User: The surface this binder covers is a helix and a neighbouring loop and strand on UPF0102 protein E2O51_02300, from a Gammaproteobacteria bacterium.

Target: MTRQASGHSWEAVARDYLQTRGLRILKQRYRCRLGELDLVCSDGATIVIVEVRARKKGSLASAIESVDRKKRRKIIMATQHLLMCNPQWNTQPLRFDVFAVSDIDTTTPQFQWMQNAFDAD

Starting minibinder: MKKKLEIKGVEVTITEKEKDNLRISVTKSDLLPIVLVIGEDEAILAISDKNGSRAYKIPSSAIKNRREFMLDFAEKEIKKLLSQ

Structure prediction before any mutation:
């Protein structure tokens, strides 16, 4: 039931897709006590935190809304921890993206890479 | 592993990144990024072109030769794009 080969598989799909679009993968599944980051990438000088959202139903546009305030806080806190441990990135621009996937239980899921999906507060 | 070849007059680069969970990318820059990620039970094929982004779920057991599968799929998609 809780197996989500789909969750792990969609993270791998997102990683490979982003690489073909020119991003470099810096870290995968970064974890700290305060939260978890699915993918940490760079796009030129910009550090890009990518949250992978795979859902059974819903529009791709609503995937941004599904990253609620509680989840955003955890992402931001984990990002702060990442930067503390990697101070070389502290002076670089920072951006939060969503790689959204819908209809994951069908044979033809859809996905979209949504850049600048939310801001750090 | 990186290999260049041509399909229907389009240059294609195949990059094979991992041996255990294969990621095969067929790229002709902005025109046709294709990614295949093969898991234990199912593979996910993701494609993006001028018409949008889409994915396909395929049983892993149906893919006997992953490079051949990717090349056959890429040929069909390139042919479809060139006819538009």
């Amino acid at each position: 039931m809780t197996r989500q080969a789909s969750g792990h598989s969609w993270e791998a799909v997102a990683r490979d897709y982003l690489q073909t679009r020119g991003l470099r993968i810096l870290k995968q599944r970064y974890r700290c006590r305060l939260g978890e980051l699915d993918l940490v990438c760079s796009d030129g000088a910009t550090i890009v935190i990518v949250e992978v959202r795979a859902r059974k139903k819903g529009s791709l546009a609503s995937a941004i809304e599904s990253v609620d305030r509680k989840k955003r806080r955890k992402i931001i806190m984990a990002t702060q921890h990442l930067l503390m441990c990697n101070p070389q990135w502290n002076t670089q621009p920072l951006r939060f993206d969503v790689f959204a996937v819908s209809d994951i239980d069908t044979t033809t899921p859809q996905f979209q890479w949504m850049q600048n999906a939310f801001d750090a507060d | 592993m990186k290999k260049k070849l041509e399909i229907k007059g389009v240059e294609v680069t195949i990059t094979e990144k991992e041996k255990d969970n294969l990621r095969i990318s067929v790229t002709k820059s902005d025109l046709l990024p294709i990614v295949l990620v093969i898991g234990e039970d199912e593979a996910i094929l993701a494609i993006s072109d001028k018409n949008g982004s889409r994915a396909y779920k395929i049983p892993s057991s149906a893919i006997k030769n992953r490079r051949e599968f990717m090349l056959d799929f890429a040929e069909k998609e390139i042919k479809k794009l060139l006819s538009q």

How do they meet?

Expert: Binder strands lie across the target helix around V13 and Y17, and reach target I104 to F111. Every structure and binding effect here is computed, and none is measured. Mutations always refer to the binder, and each variant is built on the template, the best design so far.

User: Which is predicted to bind more tightly, K17Q+A55L or the template?

Expert: The template, by far; the variant finds no reliable pose. Binder K17 hydrogen-bonds to target Q19, while A55 nestles against target W10 and P109, sharing a backbone hydrogen bond with the latter. Leucine may crowd that spot, though either mutation could be responsible.

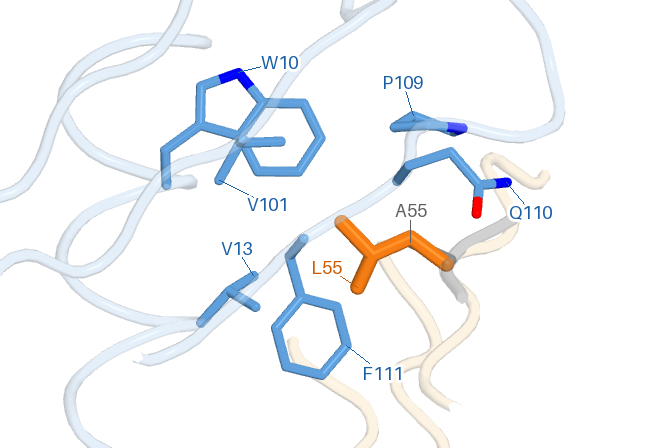
A55L near target W10, P109 and F111, with the old side chain gray, the new one orange and target residues blue. Here and below, any dashes link polar atoms that lie close in one sampled model; the discussion ignores those that don't recur across predictions.

User: Is V37F+R54E+Y56F predicted to strengthen or weaken binding?

Expert: To weaken it greatly, leaving the docking uncertain. Binder V37 rests on target A12 and V13, R54 grazes target P109 and F111, and Y56 touches target T108. Phenylalanine may be too bulky against the helix, but these mutations cannot be separated.

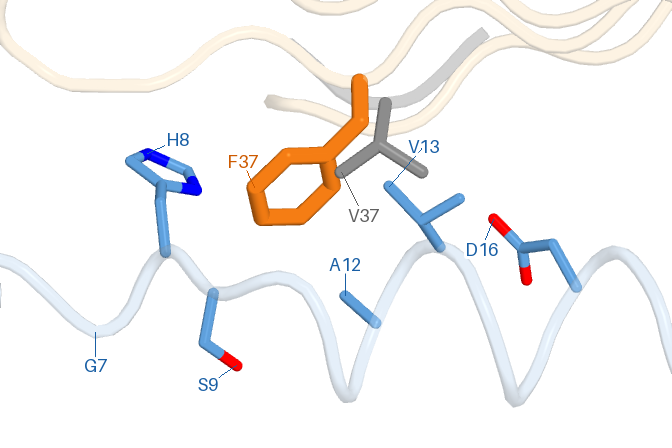
V37F beside target S9, A12 and V13.

User: How does P33E+V35A fare against the template?

Expert: Far worse, with no convincing complex predicted. Binder P33 skims target T20, and V35 covers target D16 and Y17. Alanine offers less nonpolar surface and glutamate replaces a rigid ring with a charge; either could hurt.

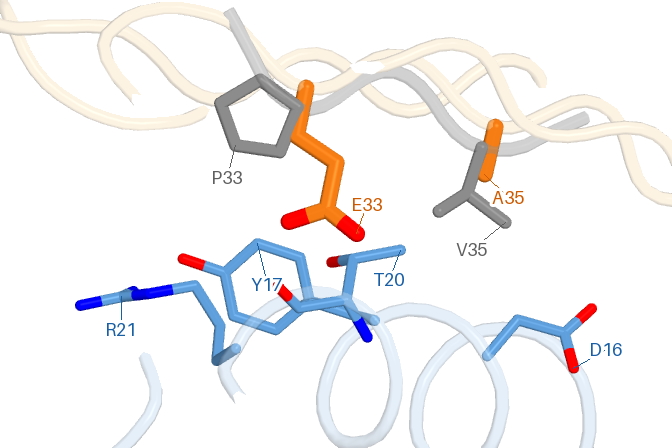
P33E+V35A laid onto the earlier pose, near target D16, Y17 and T20.

User: Is K28A worth pursuing for binding?

Expert: Yes, it is predicted to bind better and becomes the template. Neither lysine nor alanine keeps steady contact with the target here, so the contacts do not explain the gain.

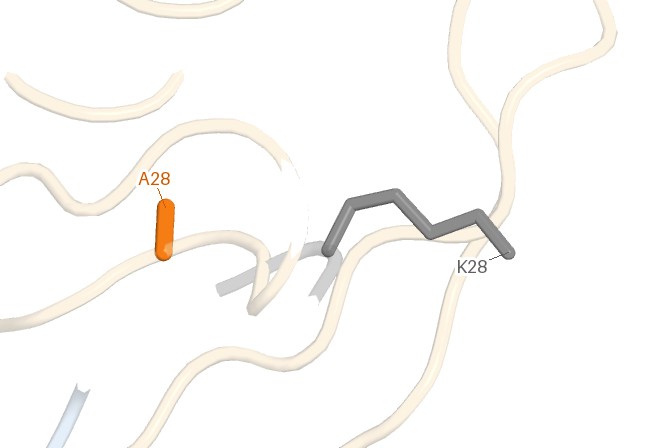
K28A, with the old binder laid onto the new pose and no target residue close enough to draw.

User: Is the binder improved by E42R?

Expert: It appears not; predicted binding falls sharply and the pose becomes doubtful. Binder E42 has no lasting target contact. Target R3 lies nearby, so reversing the charge might replace a loose attraction with repulsion.

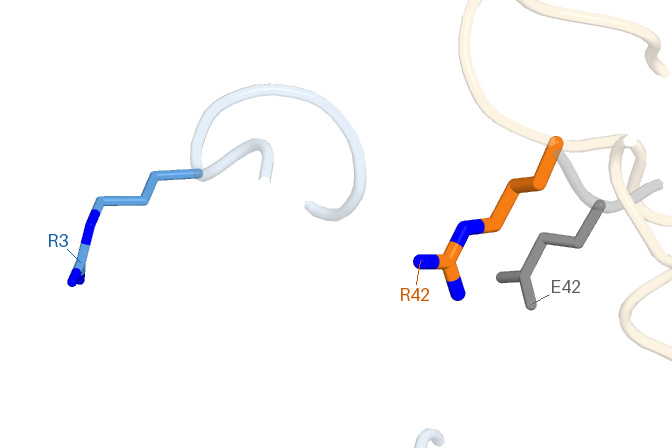
E42R near target R3.

User: Between A46W and the template, which should bind more tightly?

Expert: The template, by a wide predicted margin. Binder A46 sits against target F111, and with tryptophan no dependable pose emerges. The large ring probably cannot fit where a methyl group does.

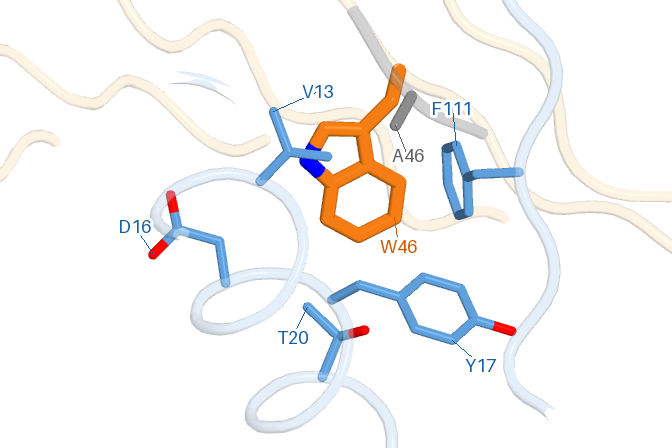
A46W among target V13, Y17 and F111.

User: Is S25N expected to strengthen or weaken binding?

Expert: Neither; predicted binding stays about the same, and the template stands. Binder S25 brushes target D16, whereas asparagine leans on target T20. The new contact brings no evident benefit.

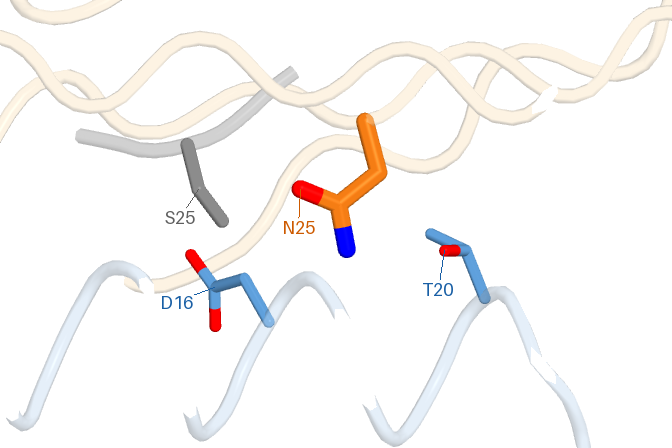
S25N near target D16 and T20, with the old binder laid onto the new pose.

User: How does S53V fare?

Expert: Much worse in the prediction, with no settled binding position. Binder S53 lies against target F111. Although valine might seem to suit an aromatic neighbour, its branched shape or lack of a polar group may fit poorly here.

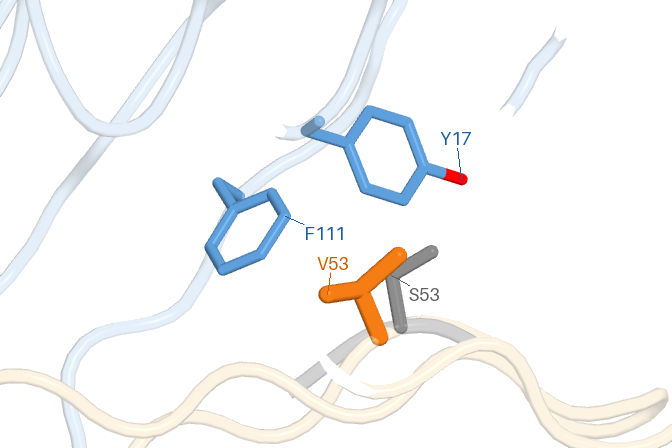
S53V beside target Y17 and F111.

User: Does E42S merit pursuing for binding?

Expert: No, it is predicted to bind far worse, without a trustworthy pose. Both neutral serine and positive arginine do badly, suggesting that the glutamate itself matters, perhaps through its negative charge. Direct contacts give no explanation.

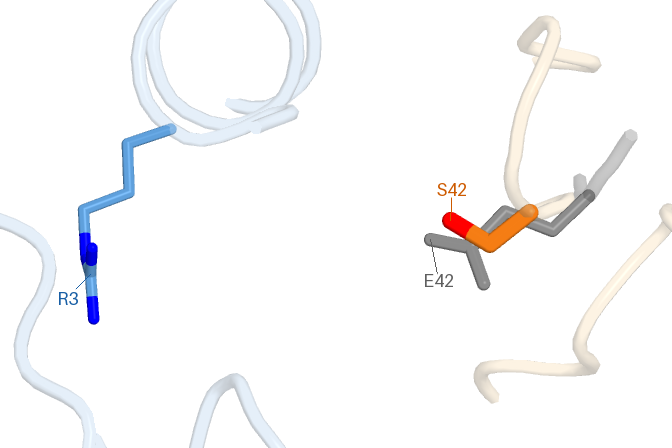
E42S near target R3.

User: Does K19Y+V37I improve the binder?

Expert: It appears not; predicted binding worsens. Binder K19 sits near the like-charged target R15, and tyrosine replaces that pairing with a packing contact. Isoleucine touches target A12 and V13 just as valine does. Its extra bulk may be unwelcome, but neither mutation is isolated.

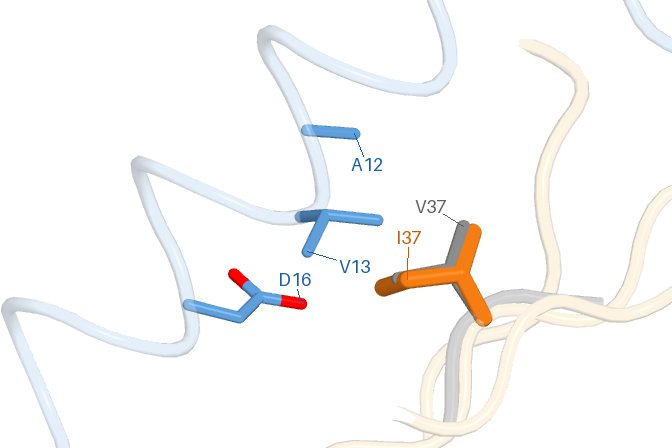
V37I against target A12, V13 and D16.

User: Compare A46K+K57I with the template: which binds more tightly?

Expert: The template is strongly favored in the prediction, and the variant has no credible pose. Binder K57 hydrogen-bonds to the backbone of target I104, pairs backbones with T107, and lies along T107 and P109. Isoleucine has no side-chain donor, while lysine at binder position 46 puts bulk and charge beside target F111. Either could be costly.

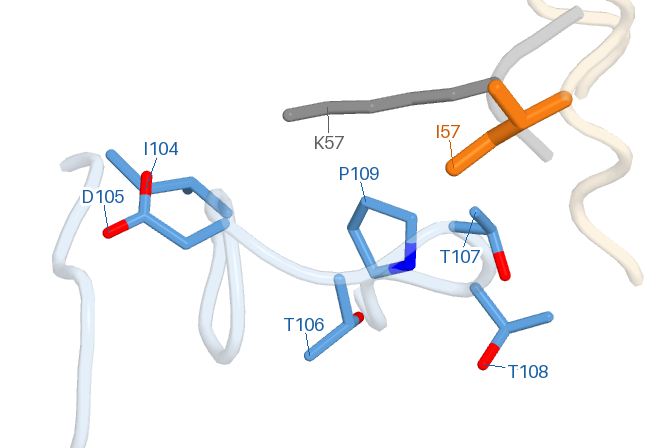
K57I laid onto the earlier pose, beside target I104, T107 and P109.

User: Is I47V+S53N predicted to strengthen or weaken binding?

Expert: To strengthen it, making this the template. Binder N53 keeps serine's contact with target F111 and adds a hydrogen bond to its backbone. Position 47 only grazes that residue, before and after. The new bond plausibly helps, though I47V may contribute, and binder A55 loses its backbone bond to target P109.

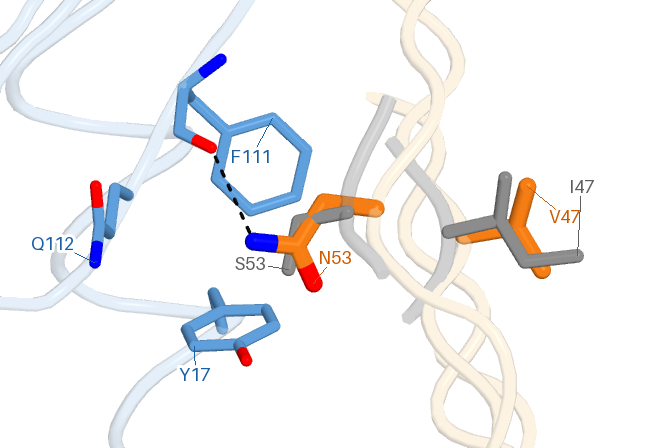
I47V+S53N near target Y17, F111 and Q112.

User: How does I44Q fare against the template?

Expert: Far worse, with no clear docking predicted. Binder I44 covers target S9, W10 and V13, a largely nonpolar patch. Glutamine would probably bury a polar amide there without good partners.

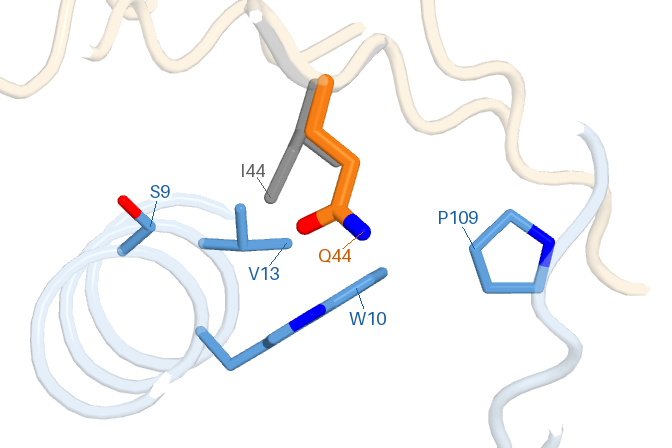
I44Q laid onto the earlier pose, against target S9, W10 and V13.

User: Is I14L+P33D worth pursuing for binding?

Expert: No, predicted binding is much weaker. Binder position 14 has no steady target contact either way. P33 touches target T20 and R21; aspartate keeps the first contact and forms a salt bridge with R21. Binder R23 also gains a salt bridge to target D16, and A55 regains its bond to target P109. These gains leave the decline unexplained, though either mutation might disturb the binder's fold.

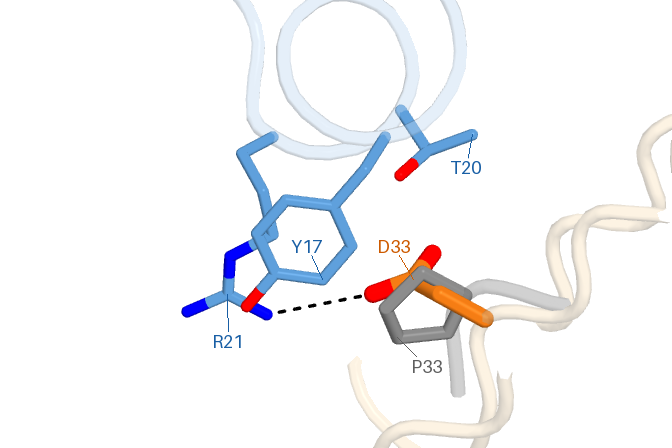
P33D beside target Y17, T20 and R21.

User: Is the binder improved by S25T+T27V+S48A?

Expert: It appears so; predicted binding improves, and this becomes the template. Binder S48 touches and hydrogen-bonds to target Y17, whereas alanine only skims Y17 and R21. Position 25 loses its faint touch on target T20, and 27 has no steady contact either way. Meanwhile, binder P33 gains contact with target Y17, and V37 with target S9. A closer fit along the helix may outweigh the lost bond, but no single mutation can be credited.

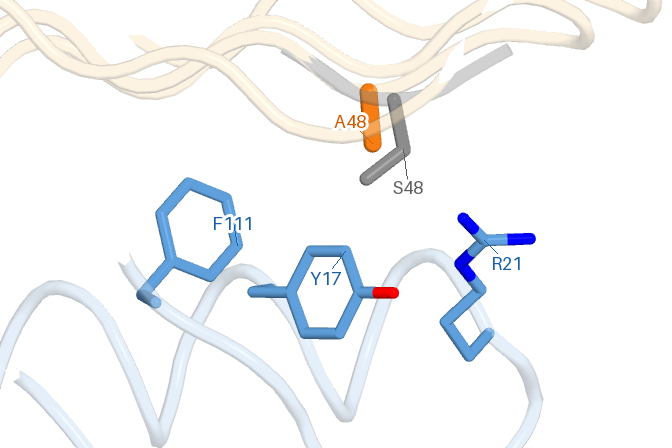
S48A near target Y17, R21 and F111.

User: Which is expected to bind more tightly, P33D+V47I+N65D or the template?

Expert: The template, by far; the variant's placement is unreliable. Binder P33 rests on target Y17 and T20, V47 brushes target F111, and N65 makes no steady contact. Each variant putting an acid at 33 does badly, hinting that proline matters, although other mutations always accompany the change.

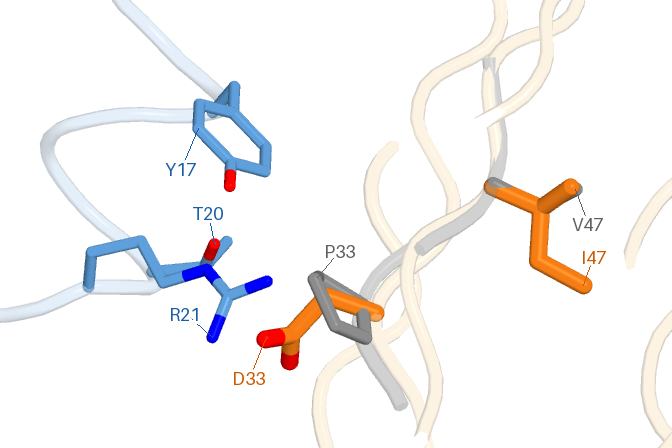
P33D+V47I laid onto the earlier pose, near target Y17, T20 and R21.

User: Is I24Y+N53K predicted to strengthen or weaken binding?

Expert: To weaken it severely, with no well-defined complex. Binder I24 lightly touches target A12, R15 and D16, where tyrosine adds bulk. N53 contacts target F111 and bonds to its backbone, a geometry that the longer, charged lysine may not reproduce. Either could explain the loss.

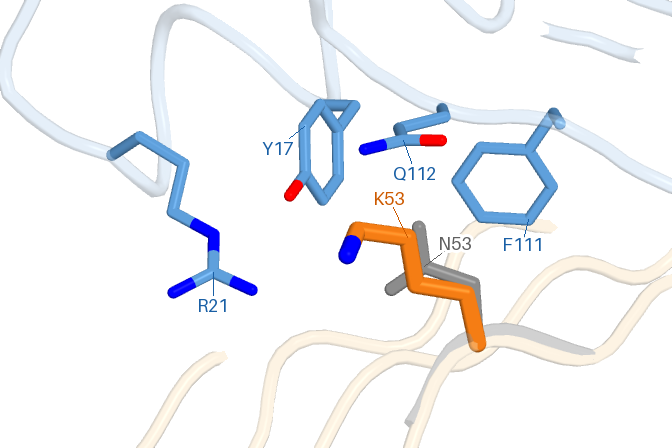
N53K laid onto the earlier pose, near target Y17, F111 and Q112.

User: Which design is best overall, and what does this target want?

Expert: The best carries S25T+T27V+K28A+I47V+S48A+S53N. It has a confidently modelled interface and is predicted to bind far better than the start.

Final sequence: MKKKLEIKGVEVTITEKEKDNLRITVVASDLLPIVLVIGEDEAILAVADKNGNRAYKIPSSAIKNRREFMLDFAEKEIKKLLSQ

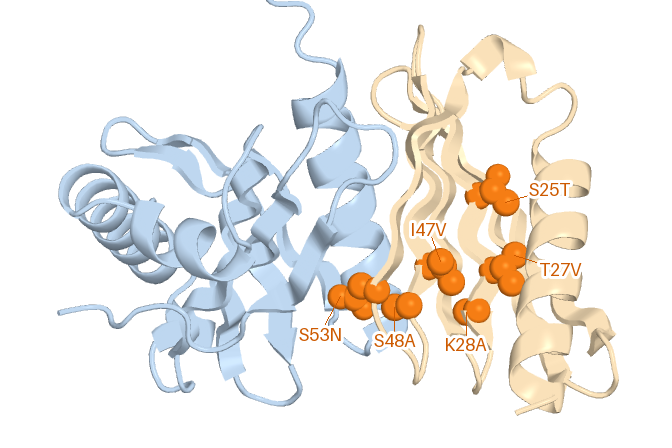
The final complex, with the target pale blue, the binder pale orange and side chains that differ from the start as orange spheres.

Along the target helix, the predictions favor compact nonpolar side chains: binder I44 over target S9, W10 and V13, V37 over A12 and V13, V35 over D16 and Y17, and P33 over Y17 and T20. Around target P109 and F111, they favor small alanines at binder positions 46 and 55. Polar groups seem best placed where they reach the target's backbone, as binder N53 does at F111 and K57 at I104. Binder E42 is worth keeping despite its lack of steady contact.

The clearest things to avoid, by these predictions, are a large ring at binder position 46, a polar amide at 44, valine at 53 and replacing E42. Evidence from combined mutations also argues, less firmly, against enlarging 37 or 55 and against an acid at 33, even when it forms a salt bridge.